# Mutational analysis of a nanobody designed against a Roadblock/LAMTOR2 domain protein

The target was a Roadblock/LAMTOR2 domain-containing protein from Aquificota.

Target sequence: MLTPETLEKLVKEFKDIVRTNNLDGLILADVEGLPICSYFQEDMDEETLASAGAAIFSAGLMTVSDAKKRGLDQVVLHSPDGYIIYTQISEDYVLGLISPEDSKLGILRMVIKKVSDIVRELDA

Starting nanobody (VHH) sequence, with residues numbered sequentially along each chain: EVQLVESGGGLVQPGRSLTLSCAASGFTFSLDWVGWYRQAPGKQRELVAAIRRRRIKYADSVKGRFTISRDNAKNSIYLQMNSLRPEDTALYYCAALSYRRKEAYWGQGTQVTVSS

The predicted pose of the binder on its target:
Amino acid sequence: MLTPETLEKLVKEFKDIVRTNNLDGLILADVEGLPICSYFQEDMDEETLASAGAAIFSAGLMTVSDAKKRGLDQVVLHSPDGYIIYTQISEDYVLGLISPEDSKLGILRMVIKKVSDIVRELDA
Amino acid sequence: EVQLVESGGGLVQPGRSLTLSCAASGFTFSLDWVGWYRQAPGKQRELVAAIRRRRIKYADSVKGRFTISRDNAKNSIYLQMNSLRPEDTALYYCAALSYRRKEAYWGQGTQVTVSS
């Protein structure tokens, strides 16, 4: 469980990753939609993105199960202006990544893996 | 100003029980995470128990003996400590997080001493 101490470290990590990779933002929520940690380059609605991310991922899980698939890795929302990618970290969290249109999905998947590993390490 | 004030510590014999209380005041927002820490002399501070929404976590050393609970109407957090052992001797303090405010709050602590 993320503690006050590990959450403080996670906020710093989110800021660094967003800036280094030219993302628009990162948000971590629990699977019920409570926002836990975020960093955005612009003013965004943390509560809406967290609750929507949890709901979208949950609906995706139901959809892949109905389609006889083993699980869900990610949900990719592709806008003309960029991507929003939701993924689950363990049983507890949904990670949201927001990127500009010129980002490459392969690079974004590597960033998601890096962030997911950091969250798992700090949540241990 | 947000304040967390612990009470209920004291000297008890091994095998007995104590209930710690933490009164929270001075806020108009929700506390999303609440927890109890302890620090024994010469040791690092450790998380004992925490509540986040409907999820509760205990340190392995206290599972089955300690129970954390929360009364939102009283803005209070409790730690029921049963079957106390000398190893439970420590300064106990509560902590809370507001995710929205991105702030952590800490109490000053209450001493628990388990000794014959």

All complex structures were predicted, and effects on binding were inferred from computed assessments of their interfaces rather than measured.

## 1. L97E/Y99A

The double mutation L97E/Y99A ranked far worse than the starting design, which remained the template. In the binder's CDR3, L97 had packed against target P4 and L7, and Y99 against target L7, L34 and I36. The variant could not be placed reliably on the target. Bringing a charge to this nonpolar surface while removing an aromatic ring was probably unfavorable, although the two effects were not separated.

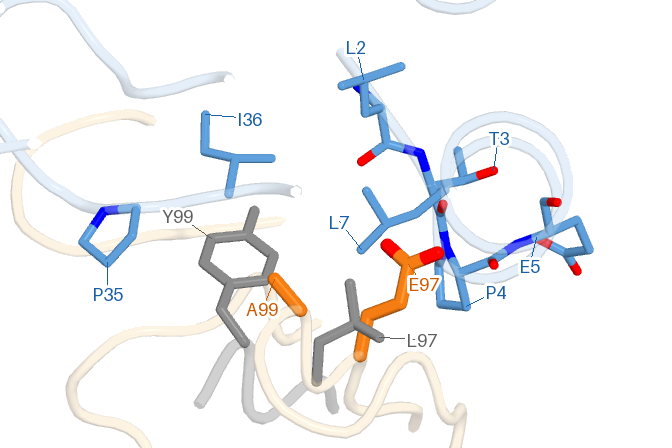
L97E/Y99A overlaid on the template's pose, with old side chains in gray, new ones in orange and target residues, including P4, L7 and I36, in blue. The close-ups each come from a single predicted structure, whose polar contacts are dashed; the description keeps to bonds found in a majority of the models.

## 2. W33L/R52K/Y99M

Predicted affinity was much lower with W33L/R52K/Y99M. In the template, binder W33 lay against target M1 and P4, while binder R52 touched target M1 and formed a salt bridge with target D30. The mutations preserved charge and broad hydrophobic character but removed two aromatic rings. No dependable binding geometry emerged, and the loss could not be assigned to one position.

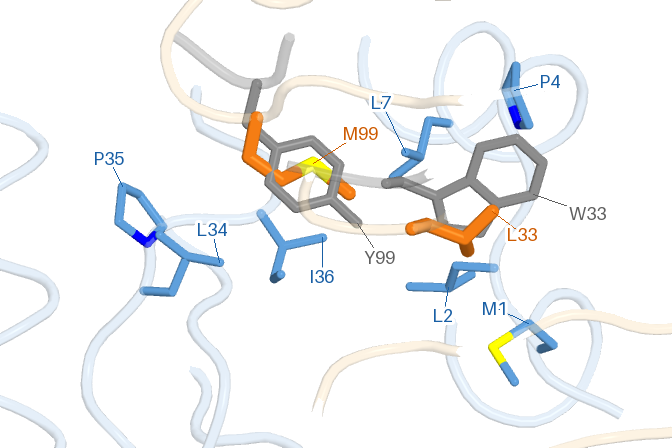
W33L and Y99M beside target M1, P4, L7, L34 and I36.

## 3. Y99N

On its own, Y99N ranked far lower than the template and gave no trustworthy model of the complex. This isolated binder Y99 as important to the starting design. Asparagine is short and polar, and was presumably a poor substitute for a ring that covered target L7, L34 and I36.

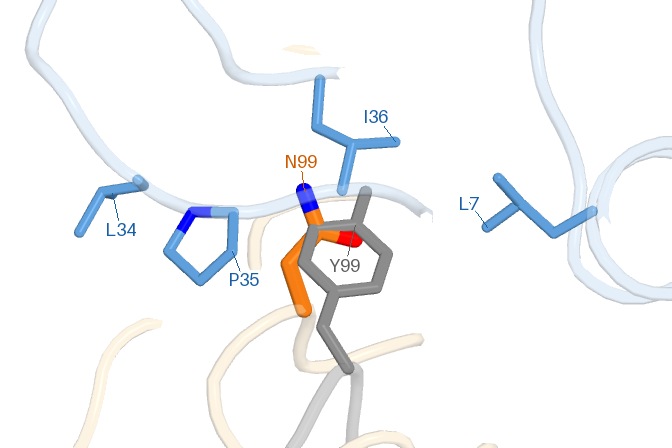
Y99N with target L7, L34, P35 and I36.

## 4. R52Y/K102R

R52Y/K102R ranked far better and became the template. In CDR2, Y52 kept the packing against target M1 and replaced the salt bridge to target D30 with a hydrogen bond. In CDR3, R102 retained the salt bridge to target E46 and added a hydrogen bond to target S38. Elsewhere, binder R55 gained a hydrogen bond to target Y93, and binder R100 came to rest against target P35.

Tyrosine may suit this site because it offers a ring to the methionine and a hydroxyl to the aspartate, while arginine can engage more polar partners than lysine. Neither mutation was tested alone, so the credit belonged to the pair.

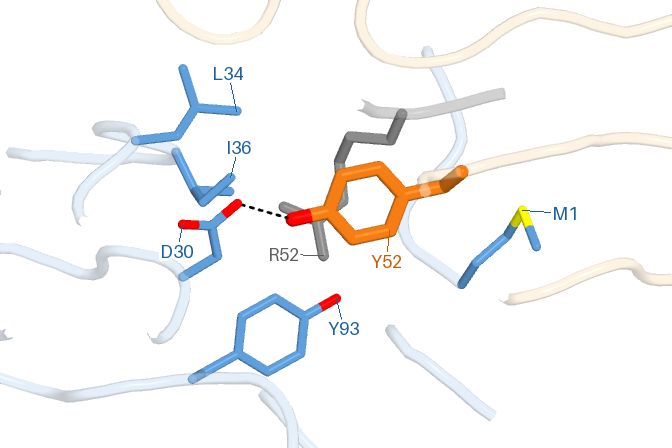
R52Y among target M1, D30, L34, I36 and Y93.

## 5. L97F

L97F was expected to hurt binding severely, and the template was unchanged. Binder L97 had fitted against P4 and L7 of the target's N-terminal helix. With phenylalanine there, the prediction did not settle on a reliable pose. The larger, stiffer side chain may have been hard to accommodate in this particular template.

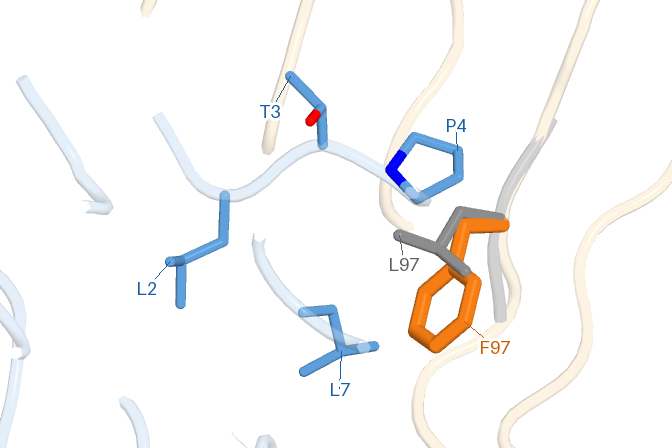
L97F overlaid on the template's pose, near target L2, T3, P4 and L7.

## 6. V34M/L97F

Predicted affinity was higher with V34M/L97F, and both mutations were carried forward. Binder F97 covered target P4 and L7, as leucine had, and extended along the helix to E8 and V11. In CDR1, V34 had made no consistent target contact, and M34 only grazed target P4. Binder W33 left target T3 and gained packing against target L2, L7 and I36. Binder D32 lost its contact with target L34, and binder Y37 its hydrogen bond to target E5.

Comparison with step 5 showed that V34M changed how F97 was tolerated. Since M34 hardly reached the target, it probably acted indirectly, perhaps by adjusting the packing beneath the binding loops.

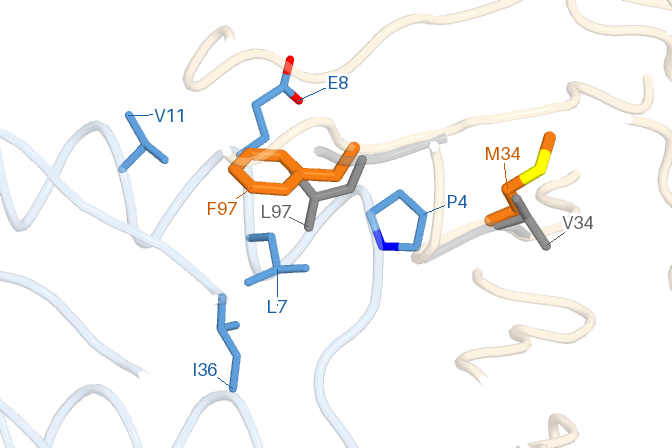
V34M/L97F with target P4, L7, E8, V11 and I36, the previous binder superposed on the new pose.

## 7. F97V/R102Y/A104K

The CDR3 combination F97V/R102Y/A104K ranked far worse, with no credible placement on the target. Valine shortened the side chain that had spanned the target helix, and tyrosine removed the charge that had paired with target E46. Lysine added bulk where binder A104 had sat against target E8. Any of these could have contributed.

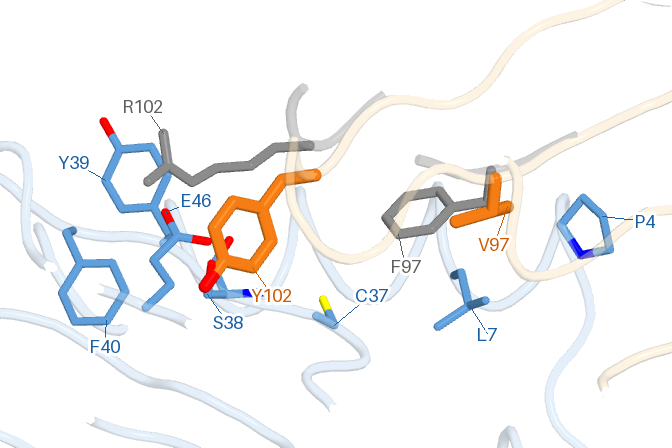
F97V and R102Y overlaid on the template's pose, near target P4, L7, S38 and E46.

## 8. Y52L

Y52L gave a much lower predicted affinity and left the binding geometry uncertain. Binder Y52 had formed a hydrogen bond with target D30, which a leucine side chain cannot do. Both arginine and tyrosine had engaged that aspartate, suggesting that this position benefited from a hydrogen-bond donor able to reach it.

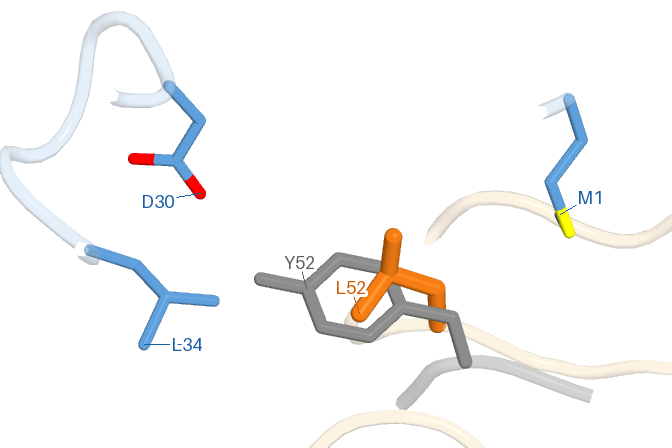
Y52L beside target M1, D30 and L34.

## 9. R100S/A104L

The variant R100S/A104L ranked far lower. Binder R100 had formed a salt bridge with target E47, whereas S100 made no persistent contact. Binder L104 packed against target P4 instead of E8. Binder W33 also lost its packing with target L2, L7 and I36, and new contacts from binder Y52 and R55 evidently did not compensate. Both the lost charge and the added bulk were plausible causes.

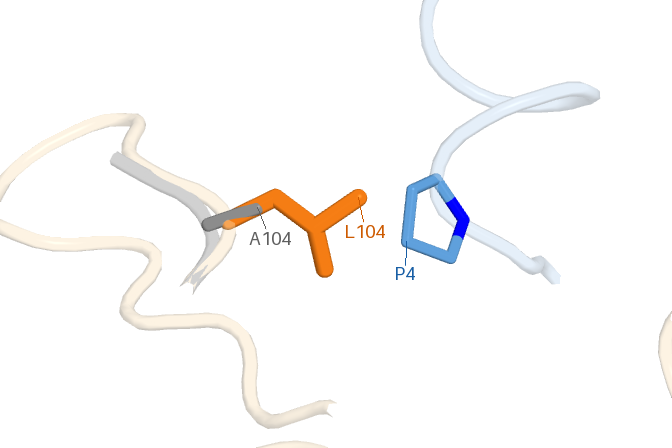
A104L next to target P4, the previous binder superposed on the new pose.

## 10. A96Y/R100H

A96Y/R100H was expected to hurt binding greatly. Binder A96 had lightly touched target P4, but the larger Y96 found no stable partner. H100 gave up the salt bridge to target E47 and only brushed target P35 and E46. The binder shifted, and its W33 exchanged packing against target L2, L7 and I36 for a hydrogen bond to the L2 backbone.

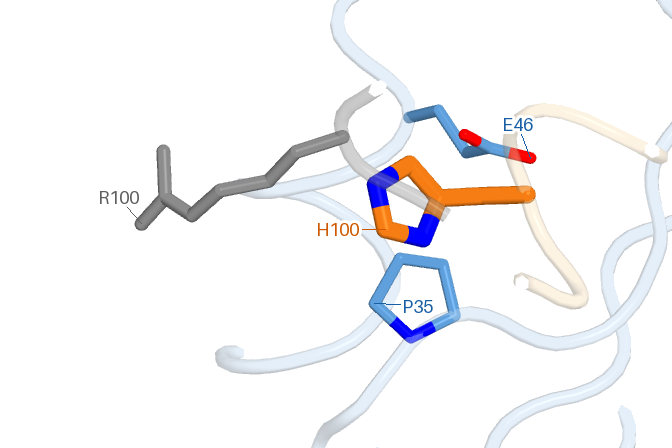
R100H with target P35 and E46, the previous binder superposed on the new pose.

## 11. Y52W/Y99I

With Y52W/Y99I, the design ranked far worse. Binder W52 packed against target M1, L2, I36 and Y93 but lacked the hydrogen bond to D30. Binder I99 kept contact with target I36 while losing the tyrosine's packing against target P35 and its hydrogen bond to target E47. Binder W33 again lost its nonpolar contacts. Broader packing at position 52 apparently could not offset these losses.

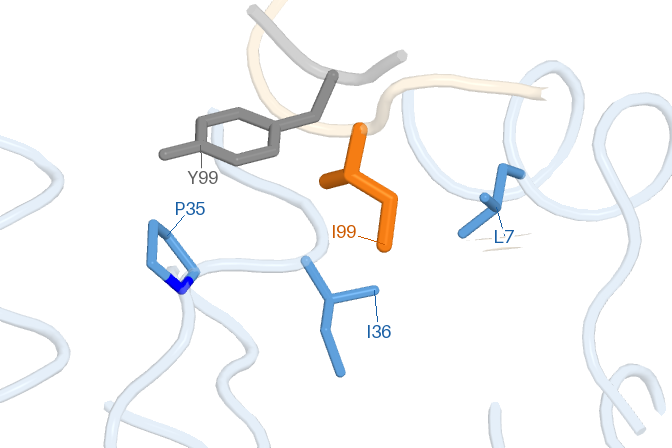
Y99I with target L7, P35 and I36, the previous binder superposed on the new pose.

## 12. A104H

Predicted affinity was far lower for the single mutation A104H. Like leucine in step 9, histidine contacted target P4 rather than E8, and binder W33 came away from target L2, L7 and I36. Gains elsewhere, including a salt bridge from binder R55 to target D123, did not make up for this. Position 104 seemed to need a small residue to sit properly against the target helix.

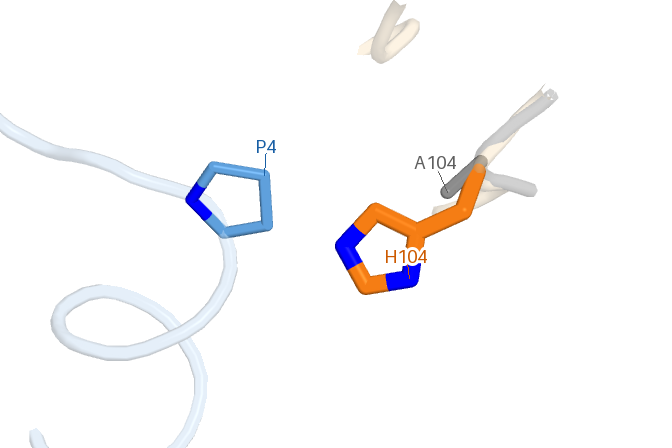
A104H next to target P4, the previous binder superposed on the new pose.

## 13. R55H/F97L/Y99R

R55H/F97L/Y99R ranked much lower, and its complex could not be modelled with confidence. In the template, binder R55 rested on target M1, F97 on the target's N-terminal helix, and Y99 on target P35 and I36. Losing both CDR3 rings was a plausible cause, but could not be distinguished from the change at position 55.

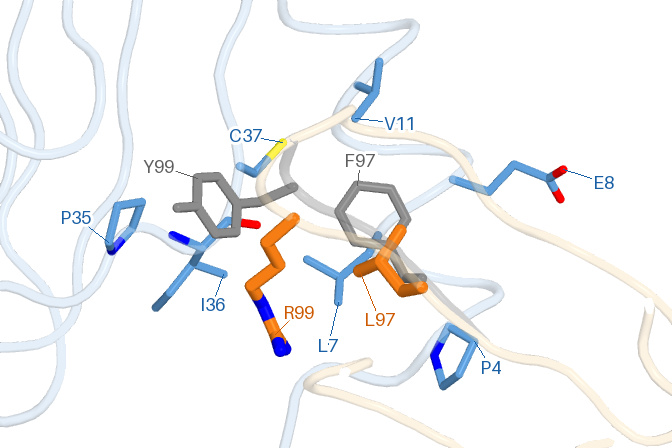
F97L and Y99R overlaid on the template's pose, near target P4, L7, E8, V11, P35 and I36.

## 14. L31I/R53G

The pair L31I/R53G ranked far worse. Binder position 31 had no lasting target contact before or after. Binder R53, however, had formed salt bridges with target D30 and E32 and packed against target L34, and glycine kept none of these. The pose moved, and binder W33 lost target L7 and I36. Removal of the arginine from this acidic patch was the likelier cause, though it was not isolated.

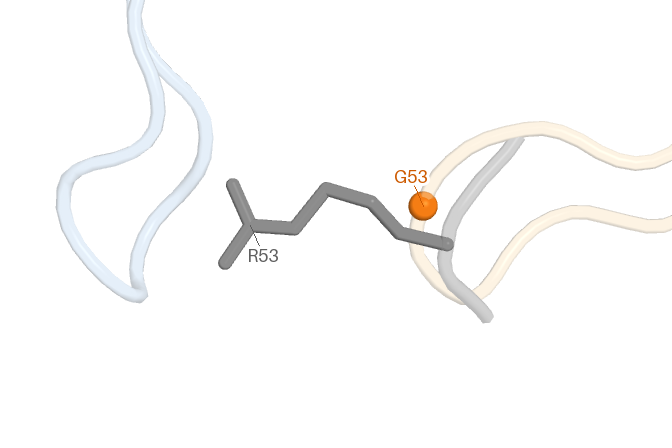
R53G, the previous binder superposed on the new pose, with no target residue near enough to draw.

## 15. A95V/Y99N

A95V/Y99N was expected to hurt binding substantially. Binder A95 had packed against target P4, and valine lost this contact despite its greater size. N99 still touched target I36 and formed a hydrogen bond to the backbone of target P35, but no longer bonded to target E47. Binder W33 again lost its packing with target L2, L7 and I36. The result was consistent with step 3, although A95V may have contributed.

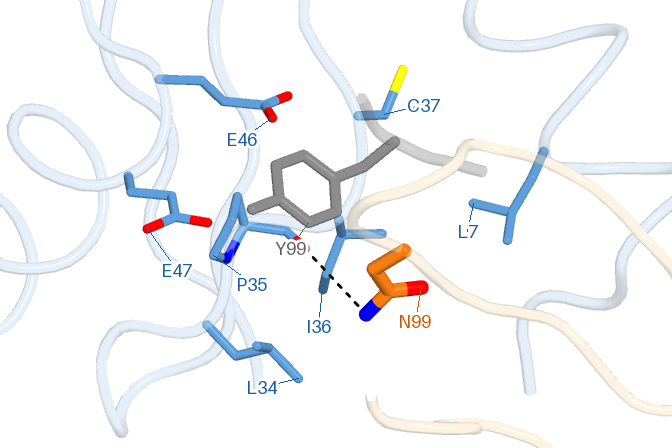
Y99N among target L7, L34, P35, I36 and E47.

## 16. W33V

W33V ranked higher and became the template. In CDR1, W33 had packed against target L2, L7 and I36, whereas V33 packed against target T3, P4 and L7. The compact side chain may have fitted better at the start of the helix. The tryptophan's repeated loss of contacts in earlier variants also hinted at a precarious fit. Leucine had been tried here in step 2, but alongside other mutations and in a different template.

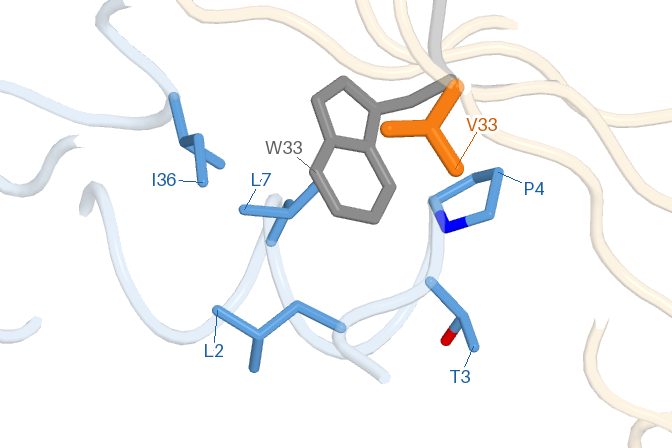
W33V beside target L2, T3, P4, L7 and I36.

## 17. A50Y/R102Y

Predicted affinity was much lower with A50Y/R102Y, for which no reliable complex was obtained. Binder A50 had lain against target T3, where a tyrosine might not fit. Binder R102 had packed against target V11, formed hydrogen bonds with the side chain and backbone of target S38, and paired with target E46. Tyrosine was unlikely to reproduce that network, but as in step 7, R102Y was not tested alone.

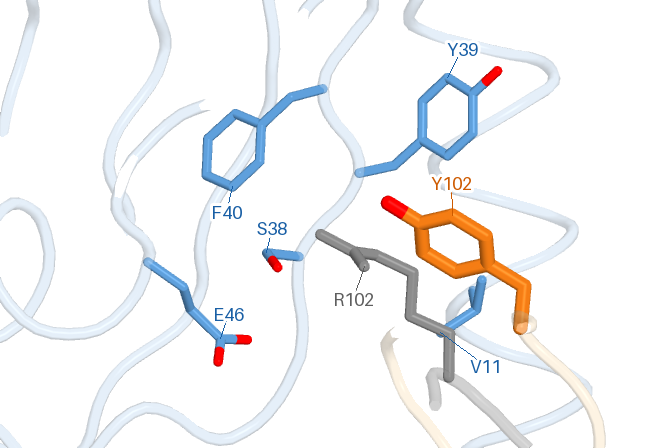
R102Y with target V11, S38, Y39, F40 and E46.

## 18. L31I/D32N/I56T

L31I/D32N/I56T ranked better, and all three mutations were retained. Binder D32 had lacked a consistent target contact, whereas N32 formed hydrogen bonds to the backbone of target P35 and I36. Binder position 31 still had no regular partner, and position 56 still only skimmed target M1. Binder Y52 gained packing against target I36, while binder Y99 traded contacts with target I36, C37 and S38 for packing against E46 and a hydrogen bond to E47.

D32N offered the clearest explanation, since an amide can donate hydrogen bonds to backbone carbonyls and a carboxylate cannot. Its effect was not separated from the other two.

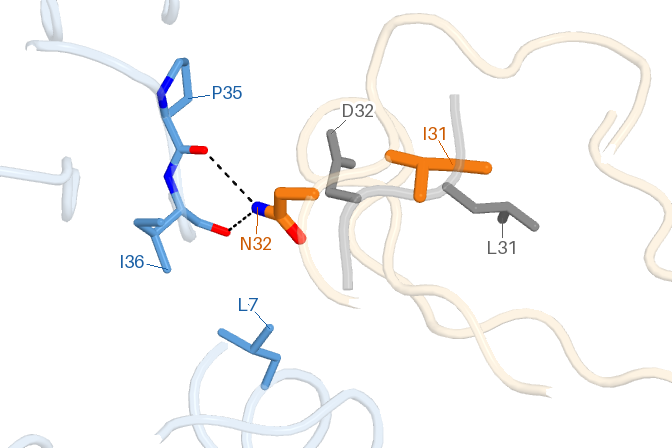
L31I and D32N with target L7, P35 and I36.

## Final design

The best design came from step 18 and ranked far better than the start, with a confidently predicted interface. It carried L31I/D32N/W33V/V34M/R52Y/I56T/L97F/K102R.

Final sequence: EVQLVESGGGLVQPGRSLTLSCAASGFTFSINVMGWYRQAPGKQRELVAAIYRRRTKYADSVKGRFTISRDNAKNSIYLQMNSLRPEDTALYYCAAFSYRRREAYWGQGTQVTVSS

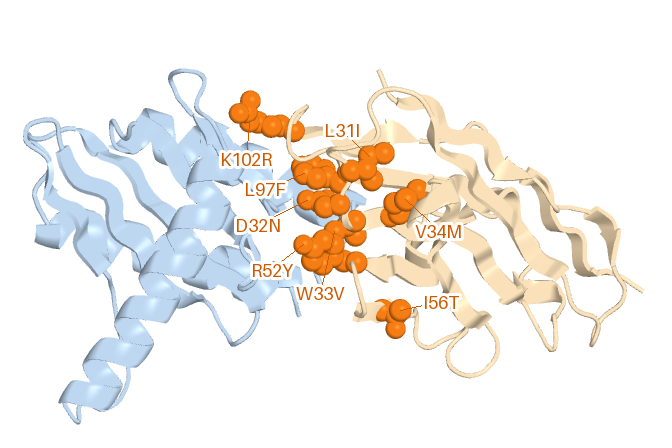
The final complex, with the target in pale blue, the binder in pale orange and side chains that differ from the start as orange spheres.

## What the predictions favored against this target

Along the target's N-terminal helix, the predictions favored close nonpolar packing. Binder F97 spanned target P4, L7, E8 and V11, but was favored only together with M34. Around it, a compact valine was preferred to tryptophan at position 33, and alanine to histidine at 104. Framework Y37, R45 and W106 engaged target E5, though they were never varied.

At the target's acidic residues, the predictions favored cations and hydrogen-bond donors. Binder Y52 bonded to target D30, and binder R53, R55 and R100 paired with target E32, D92/D123 and E46/E47, respectively. Binder Y99 combined ring packing against target P35 with a hydrogen bond to target E47. Binder N32 and R102 bonded to the target backbone at P35, I36 and S38.

The predictions argued against replacing binder Y52 or Y99 and against enlarging A104. On weaker evidence from combined mutations, they also disfavored removing the arginines at positions 53, 100 and 102, placing a negative charge at 97, and adding bulk at 50, 95 or 96.